Substitutions in a minibinder against a bacterial helix-turn-helix transcriptional regulator

The target, a bacterial helix-turn-helix transcriptional regulator: MEYYQKQPHQGKYKNPTDCPVINTLSLISGKWKMVIFWAIVNDINRFGAIMKAVPDISKRMLTKELRELEMDELVSRQVYAEVPPRVEYSLTDRGKSLMPILEEMKRWGEMNFDQSSTQAYK

The starting design, an 80-residue minibinder: MKSRKERRKQYKELLKAIKEENQEKVENIFKEMKEEGADLSDFIIFVAEGDEDDDDDYSDEELEELLEKAVKIGKKVMSQ

Backbone model:
Amino acid sequence: MEYYQKQPHQGKYKNPTDCPVINTLSLISGKWKMVIFWAIVNDINRFGAIMKAVPDISKRMLTKELRELEMDELVSRQVYAEVPPRVEYSLTDRGKSLMPILEEMKRWGEMNFDQSSTQAYK
Amino acid sequence: MKSRKERRKQYKELLKAIKEENQEKVENIFKEMKEEGADLSDFIIFVAEGDEDDDDDYSDEELEELLEKAVKIGKKVMSQ
């Protein structure tokens, strides 16, 4: 008996690595993508503002993460060449379609982790 | 045309020229960008997000002011 075990197939998925859940998780995996995603959801959507809102992220890392989110079509970058000129990030339709899943993950976390722990942002 | 590294250097020269109020140099750089088919949007992104070699001496507030001046001049010079 192995230390871990595979889930039974349901329907058309025979191997665990073909699981749509794993594919979905790969889009938002990593230390920073979820934090950045939630910042954008809360209208913290300019590069400098995200830098301030996400502790300990470097400029280089934020650039990398935003580009990956763009390449995966979860976030789009809008450039306003007007006064005041600015760059804003927003969710794509694909990114928005993840929201019900992420909200349920948030709800699960609120129910399963001690809310007396250290500073959780709201 | 210019490489990404050469374009980055051009953008840094542009910011410096705007800060120094060297109107002739600013207009010449924008004219060069227009002739090369460069998009003002790429410059705006460069200023807003910075670059991996992030050792410029500008504060966030100073960058916003320089960018606003740059876009006003750049739209005049590069449009049409």
């Amino acid at each position: 008996m192995e230390y871990y075990q595979k889930q039974p197939h349901q329907g058309k998925y025979k191997n665990p690595t073909d699981c749509p859940v794993i594919n979905t998780l790969s889009l938002i995996s990593g230390k920073w993508k979820m934090v950045i995603f939630w910042a954008i959801v809360n209208d913290i959507n300019r590069f400098g503002a995200i830098m301030k809102a996400v502790p300990d992220i470097s400029k280089r890392m934020l650039t990398k993460e935003l580009r990956e989110l763009e390449m995966d079509e979860l976030v789009s970058r809008q450039v306003y060449a007007e006064v005041p000129p600015r760059v804003e990030y927003s969710l794509t339709d694909r990114g928005k379609s993840l929201m019900p899943i992420l909200e349920e993950m948030k709800r699960w976390g609120e129910m399963n982790f001690d809310q007396s722990s250290t500073q959780a942002y709201k | 045309m210019k490489s990404r590294k050469e374009r980055r250097k051009q953008y840094k020269e542009l910011l410096k020229a705007i800060k120094e109020e060297n109107q002739e140099k600013v207009e010449n750089i924008f004219k060069e960008m227009k002739e090369e088919g460069a998009d003002l949007s790429d410059f705006i992104i460069f200023v807003a997000e910075g670059d991996e070699d992030d050792d410029d001496d500008y504060s966030d507030e100073e960058l916003e002011e320089l960018l606003e001046k740059a876009v006003k001049i750049g739209k005049k010079v590069m449009s049409q």

The site centres on two target strands, carrying R77, V79, V87 and Y89, and the loop between them, including A81 to P85. The binder's third helix lies against the strands, with S41, I44 and I45 gathered around target V79, A48 on V87, and E49 reaching R77 and Y89. Its fifth helix meets the loop through L67, E68, V71, K72 and K75. All structures and binding outcomes here come from prediction, and none has been measured.

Trial 1 makes E49K/E68W, and predicted affinity decreases sharply. Binder E49 had rested against target F47, with a salt bridge to R77 and a hydrogen bond to Y89, while binder E68 lay on target P85. The variant cannot be placed reliably. Lysine beside an arginine is a likely problem, though the tryptophan may contribute.

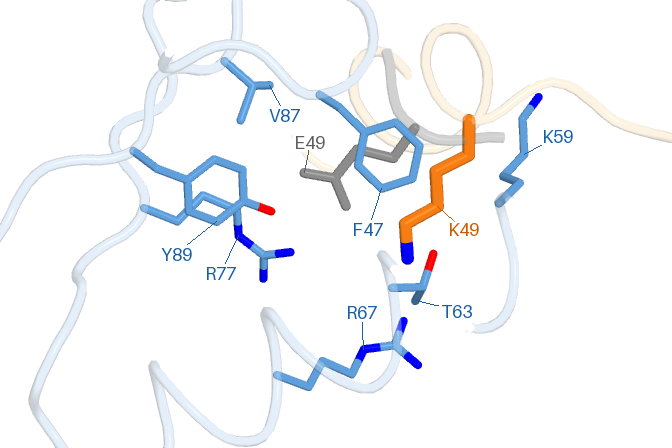
E49K laid onto the earlier pose, with the old side chain gray, the new one orange, and target residues including F47, R77 and Y89 blue. In every panel, a dashed line is a polar contact in that particular model; a bond that most other predictions lack is treated as absent in the text.

Trial 2 tries E49D alone, with a large decrease in predicted affinity. The charge is unchanged, yet no dependable binding mode emerges. Aspartate is one methylene shorter, which suggests that reaching both target R77 and Y89 takes the length of glutamate.

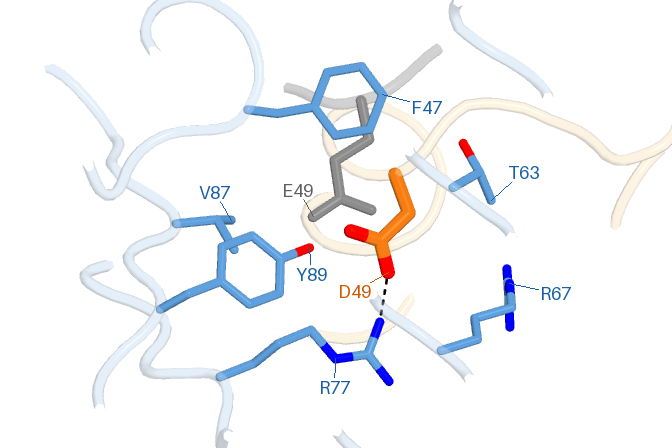
E49D among target F47, R77 and Y89.

With K12R/I44F in trial 3, predicted affinity decreases steeply. Binder K12 had no lasting contact, whereas I44 sat against target V79 and A81. A phenyl ring may be too bulky there, but the variant's placement is uncertain and the two substitutions cannot be separated.

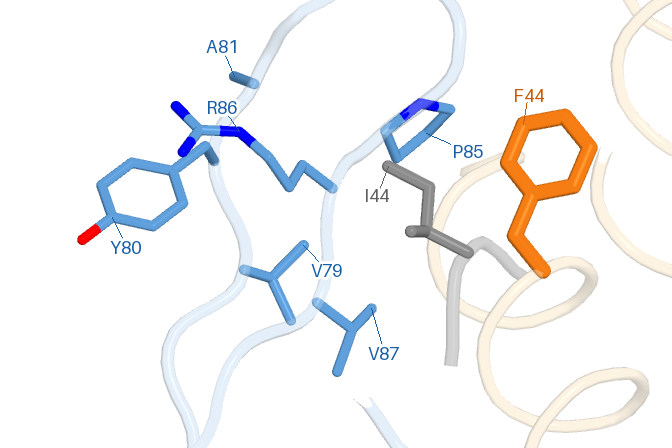
I44F beside target V79, A81 and P85.

Trial 4 brings I18V/K72R/K75L, and predicted affinity increases. Binder position 18 stays off the interface, and R72 lies on target V83 as the lysine did. K75 had touched target A81 and hydrogen-bonded to its backbone, while L75 rests against E82. Binder I44 also gains target P85. The loop may settle better against the binder, though no single substitution can take the credit. All three carry forward in the best design so far.

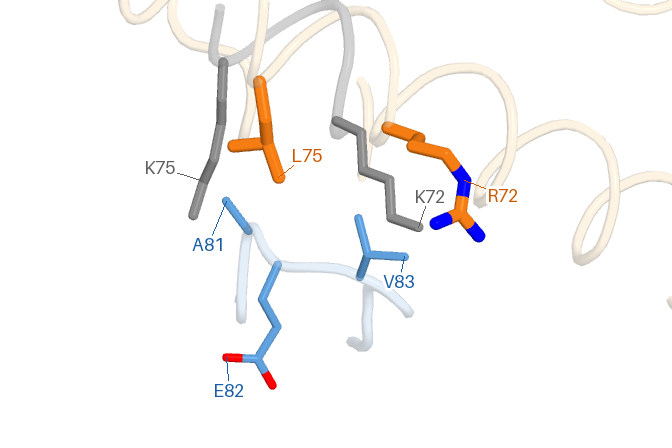
K75L and K72R along target A81, E82 and V83.

In trial 5, S41A/G50W/D54E leaves predicted affinity about the same. Binder A41 keeps the contact with target V79, so the serine hydroxyl seems dispensable. W50 only grazes target K59, and position 54 loses its faint contact with target R60 as binder D53 forms a salt bridge to that arginine. These substitutions are not kept.

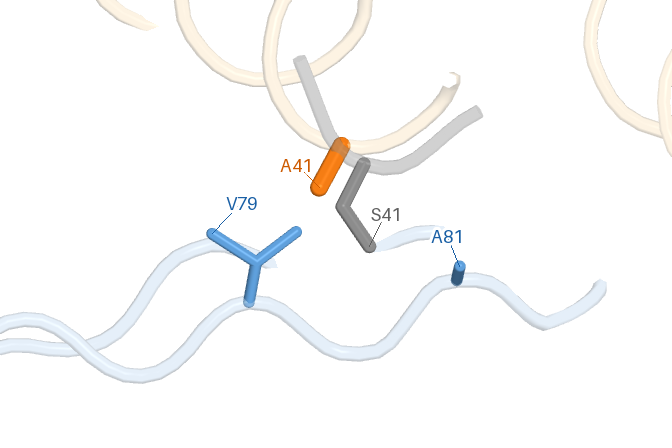
S41A next to target V79 and A81.

Trial 6, I45Y/D55E/E68K, decreases predicted affinity greatly, leaving no trustworthy pose. Binder I45 had lain across target R77 and V79, E68 now ran along target V83, P84 and P85, and D55 had no stable partner. Crowding by tyrosine or the charge reversal at 68 could be responsible.

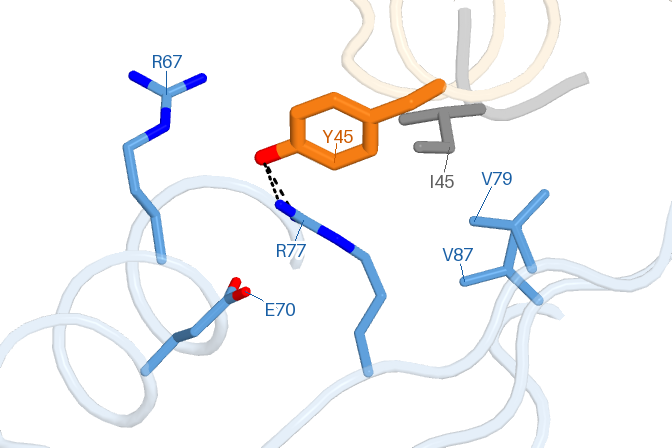
I45Y facing target R77, V79 and V87.

Trial 7 pairs E49W/L67V, and predicted affinity falls a long way. In the best design so far, binder E49 engages target F47, R77 and Y89 and has a backbone hydrogen bond to T63, while L67 covers target P85. Tryptophan cannot supply the salt bridge and valine has less reach, either of which might explain why the binder finds no clear position.

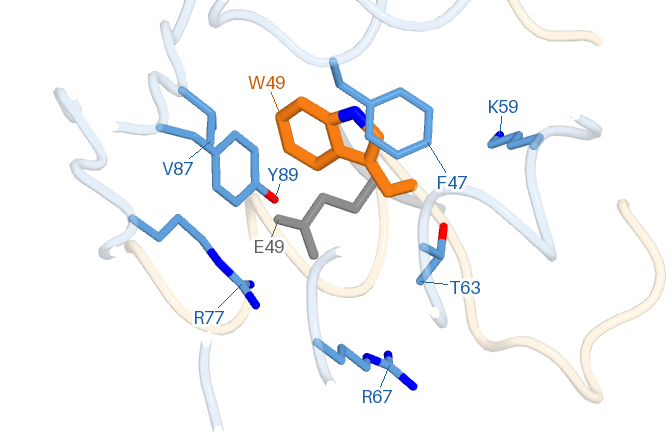
E49W with target F47, T63, R77 and Y89.

E49Y by itself, in trial 8, produces a large decrease in predicted affinity. An aromatic ring could in principle stack on target F47 or Y89, but no convincing complex forms. The polar links from binder E49 to target R77 and Y89 appear to matter more than added ring surface.

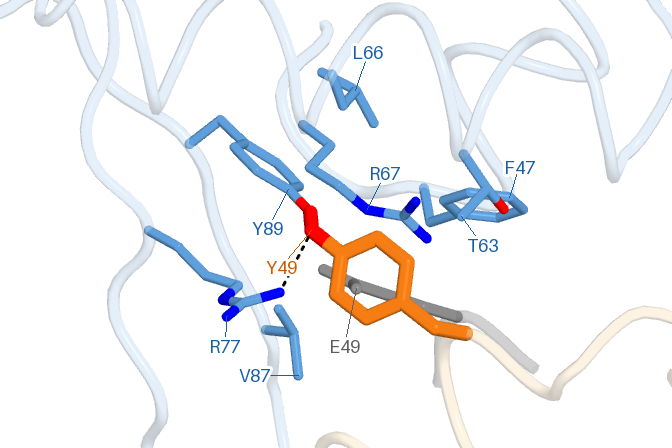
E49Y near target F47, R77 and Y89.

Trial 9 makes K25A/E49D, and predicted affinity decreases. Binder position 25 has no steady contact either way. D49 forms salt bridges with target R67 and R77 but gives up F47, T63 and Y89. Binder A48 also loses target V87, and E68 loses P85. Charge pairing alone seems not to replace the fit of glutamate.

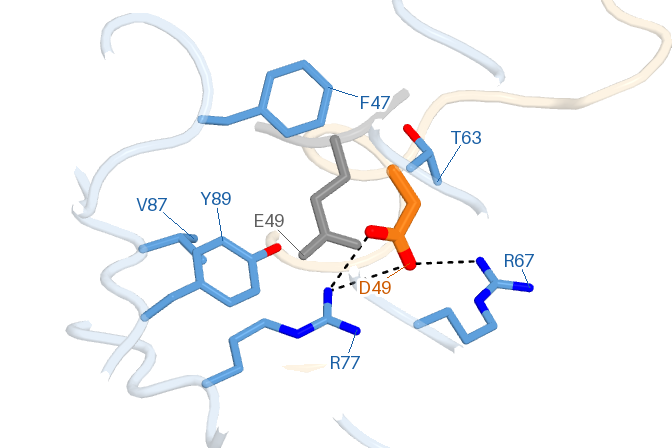
E49D with target R67, R77 and Y89.

For S41A/I44M, trial 10, the decrease in predicted affinity is large. Both original binder residues touched target V79, and I44 also met A81 and P85. The variant has no well-defined pose. Since S41A was tolerated in trial 5, albeit with other changes, suspicion falls on trading a compact, branched isoleucine for a flexible methionine.

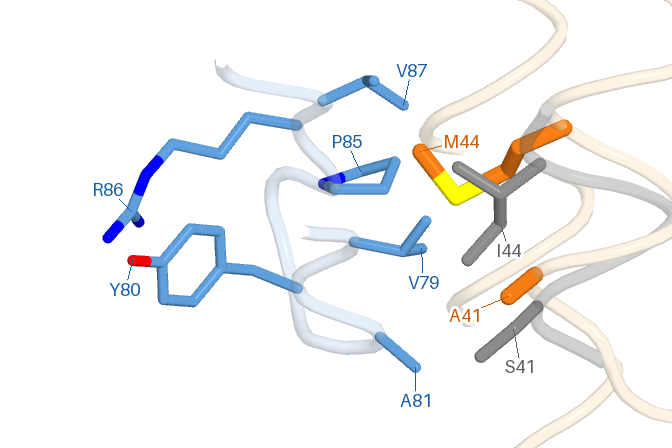
I44M and S41A laid onto the earlier pose, by target V79, A81 and P85.

Trial 11 combines I44Y/E49Q/D60E, and predicted affinity decreases heavily. The binder gets a large ring where I44 fitted against target V79, loses the charge that paired with target R77, and lengthens D60, which had a salt bridge to target K59. With no reliable complex, the blame cannot be divided.

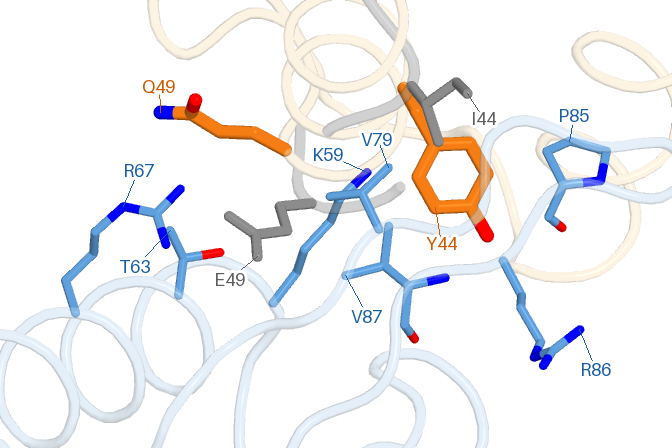
E49Q and I44Y laid onto the earlier pose, with target T63, R67, V79 and P85.

Trial 12 is V71L alone, and predicted affinity decreases sharply. Leucine still touches target P85, but binder E68 loses that proline, A48 loses target V87, and binder R8 comes near the like charge of target R67. The larger side chain probably shifts the whole binder on the site.

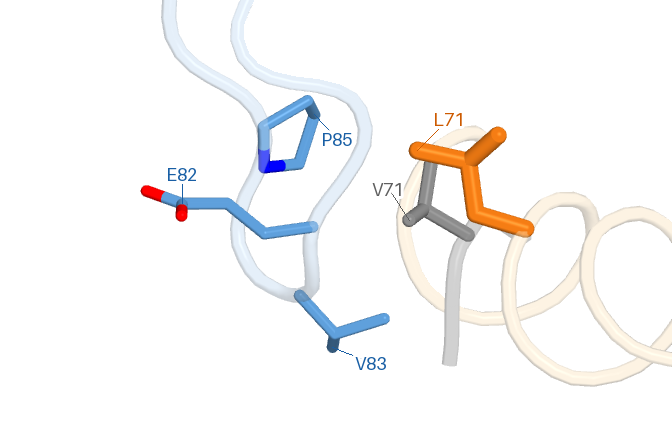
V71L against target E82, V83 and P85.

In trial 13, E49D goes alone into the best design so far, and predicted affinity decreases. Binder D49 holds the salt bridge to target R77 but loses F47, T63 and Y89, while binder E68 slips off target P85. The penalty is milder than in the starting design, but again points to side-chain length.

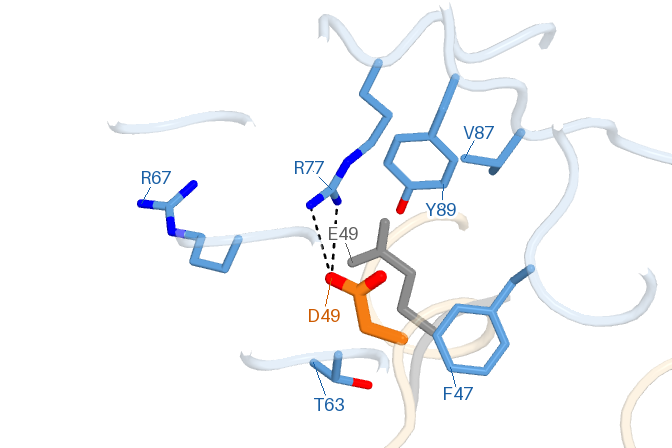
E49D beside target F47, T63, R77 and Y89.

Trial 14 makes I44V, which lowers predicted affinity. Valine keeps the same target partners, V79, A81 and P85, and binder V71 even gains target E82, so the contacts do not explain the loss. Perhaps one carbon fewer fills the space less snugly.

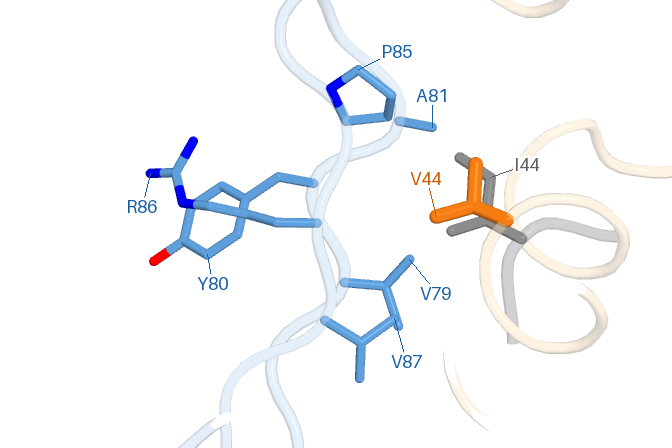
I44V among target V79, A81 and P85.

With D42G in trial 15, predicted affinity increases. Neither residue at this position in the binder's third helix makes a lasting contact with the target, so the interface offers no direct explanation, and glycine usually costs a helix stability. G42 joins the best design so far.

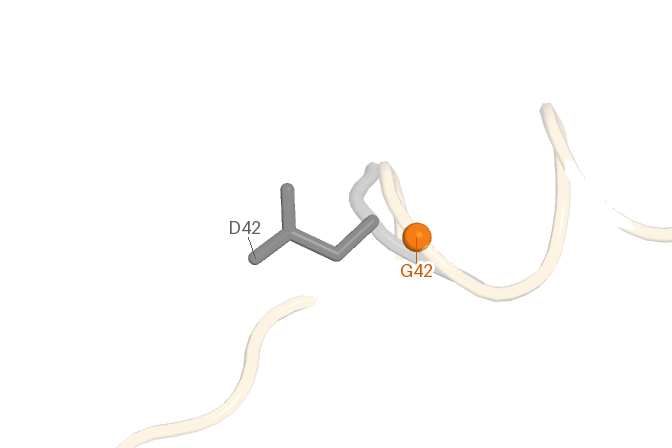
D42G, with no target residue near enough to be drawn.

Trial 16 introduces M1P/A48E, and predicted affinity increases. Binder position 1 remains off the interface. E48 keeps alanine's contact with target V87 and adds a salt bridge to target R46, although binder E68 lets go of target P84. The new charge pair is the likelier cause, but it is not tested alone. Both substitutions carry forward.

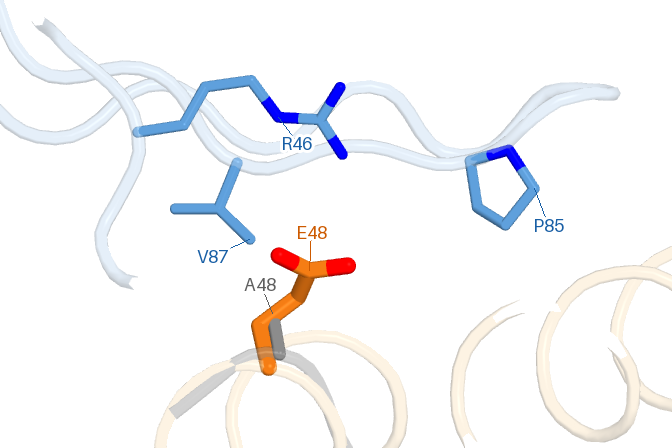
A48E with target R46, P85 and V87.

Trial 17, L40I/E48D/E52M, gives a decrease in predicted affinity. Binder D48 stays on target V87 but loses the bridge to R46, plausibly because it is too short. Position 40 still only brushes target A81, and position 52 loses a marginal contact with target R60. New contacts from binder D60, E68 and L75 to target K59, P84 and A81, respectively, do not make up the difference, though the three substitutions remain entangled.

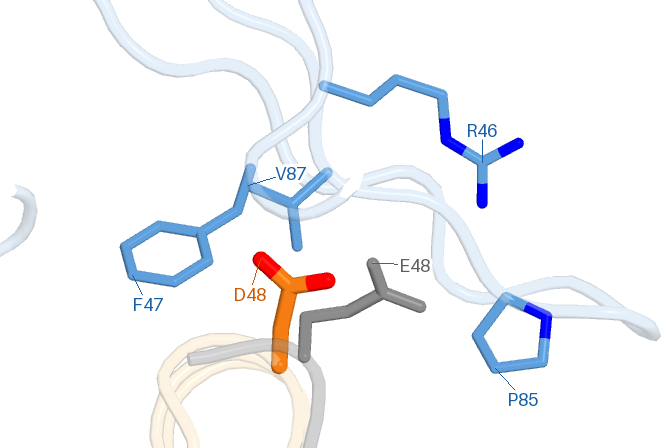
E48D near target R46, F47 and V87.

After E48L/L67A in trial 18, predicted affinity is essentially unchanged. Binder L48 trades target R46 and V87 for P85 and R86, while A67 scarcely reaches the proline that L67 covered. Binder L40 settles onto target A81, and E68 regains target P84. New nonpolar contact may offset what is lost. The best design so far keeps E48 and L67.

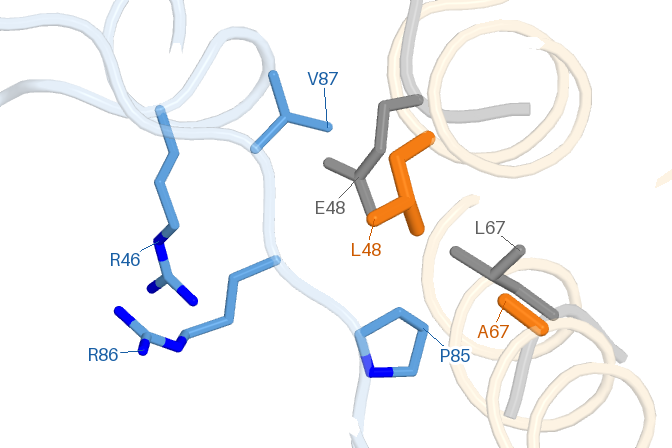
E48L and L67A around target R46, P85, R86 and V87.

Trial 19 makes E49Y/V71L/L75I, and predicted affinity decreases greatly, with no credible pose. Binder E49 had held target R77 and Y89, V71 sat on target P85, and L75 on target E82. The first two substitutions were each very costly alone, so this says little about L75I.

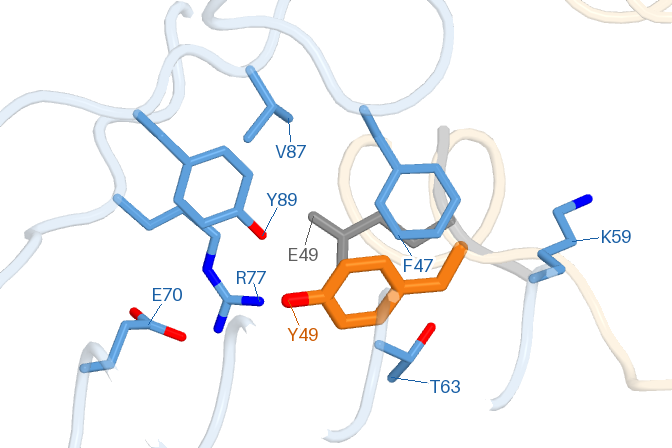
E49Y laid onto the earlier pose, among target F47, R77 and Y89.

The overall best is the design from trial 16. It carries M1P/I18V/D42G/A48E/K72R/K75L, and has a confidently modelled interface and a large increase in predicted affinity over the start.

Its sequence: PKSRKERRKQYKELLKAVKEENQEKVENIFKEMKEEGADLSGFIIFVEEGDEDDDDDYSDEELEELLEKAVRIGLKVMSQ

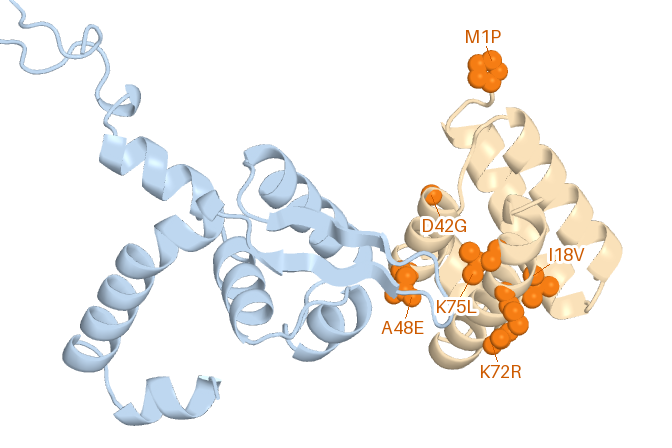
The whole final complex, with the target pale blue, the binder pale orange, and side chains that differ from the start as orange spheres.

For this target, the predictions favor a closely fitted aliphatic patch bordered by acidic side chains. On the binder's third helix, that means a small residue at 41 and isoleucines at 44 and 45 around target V79. Glutamate at 49 is the clearest preference, since it spans target F47, R77 and Y89 and every variant replacing it fares worse. Glutamate at 48 pairs with target R46, though leucine does about as well alongside L67A. In the final model, binder D55 adds a salt bridge to target K59.

On the fifth helix, the favored design places V71, L67 and E68 around target P85, with R72 on target V83 and L75 on target E82. Away from the contacts, glycine is preferred to aspartate at binder position 42. The predictions argue against shortening E49 or removing its negative charge, and against enlarging V71 to leucine or trimming I44 to valine. Less firmly, because they come with other substitutions, aspartate at 48, methionine at 44 and aromatic rings at 44 or 45 also look best avoided.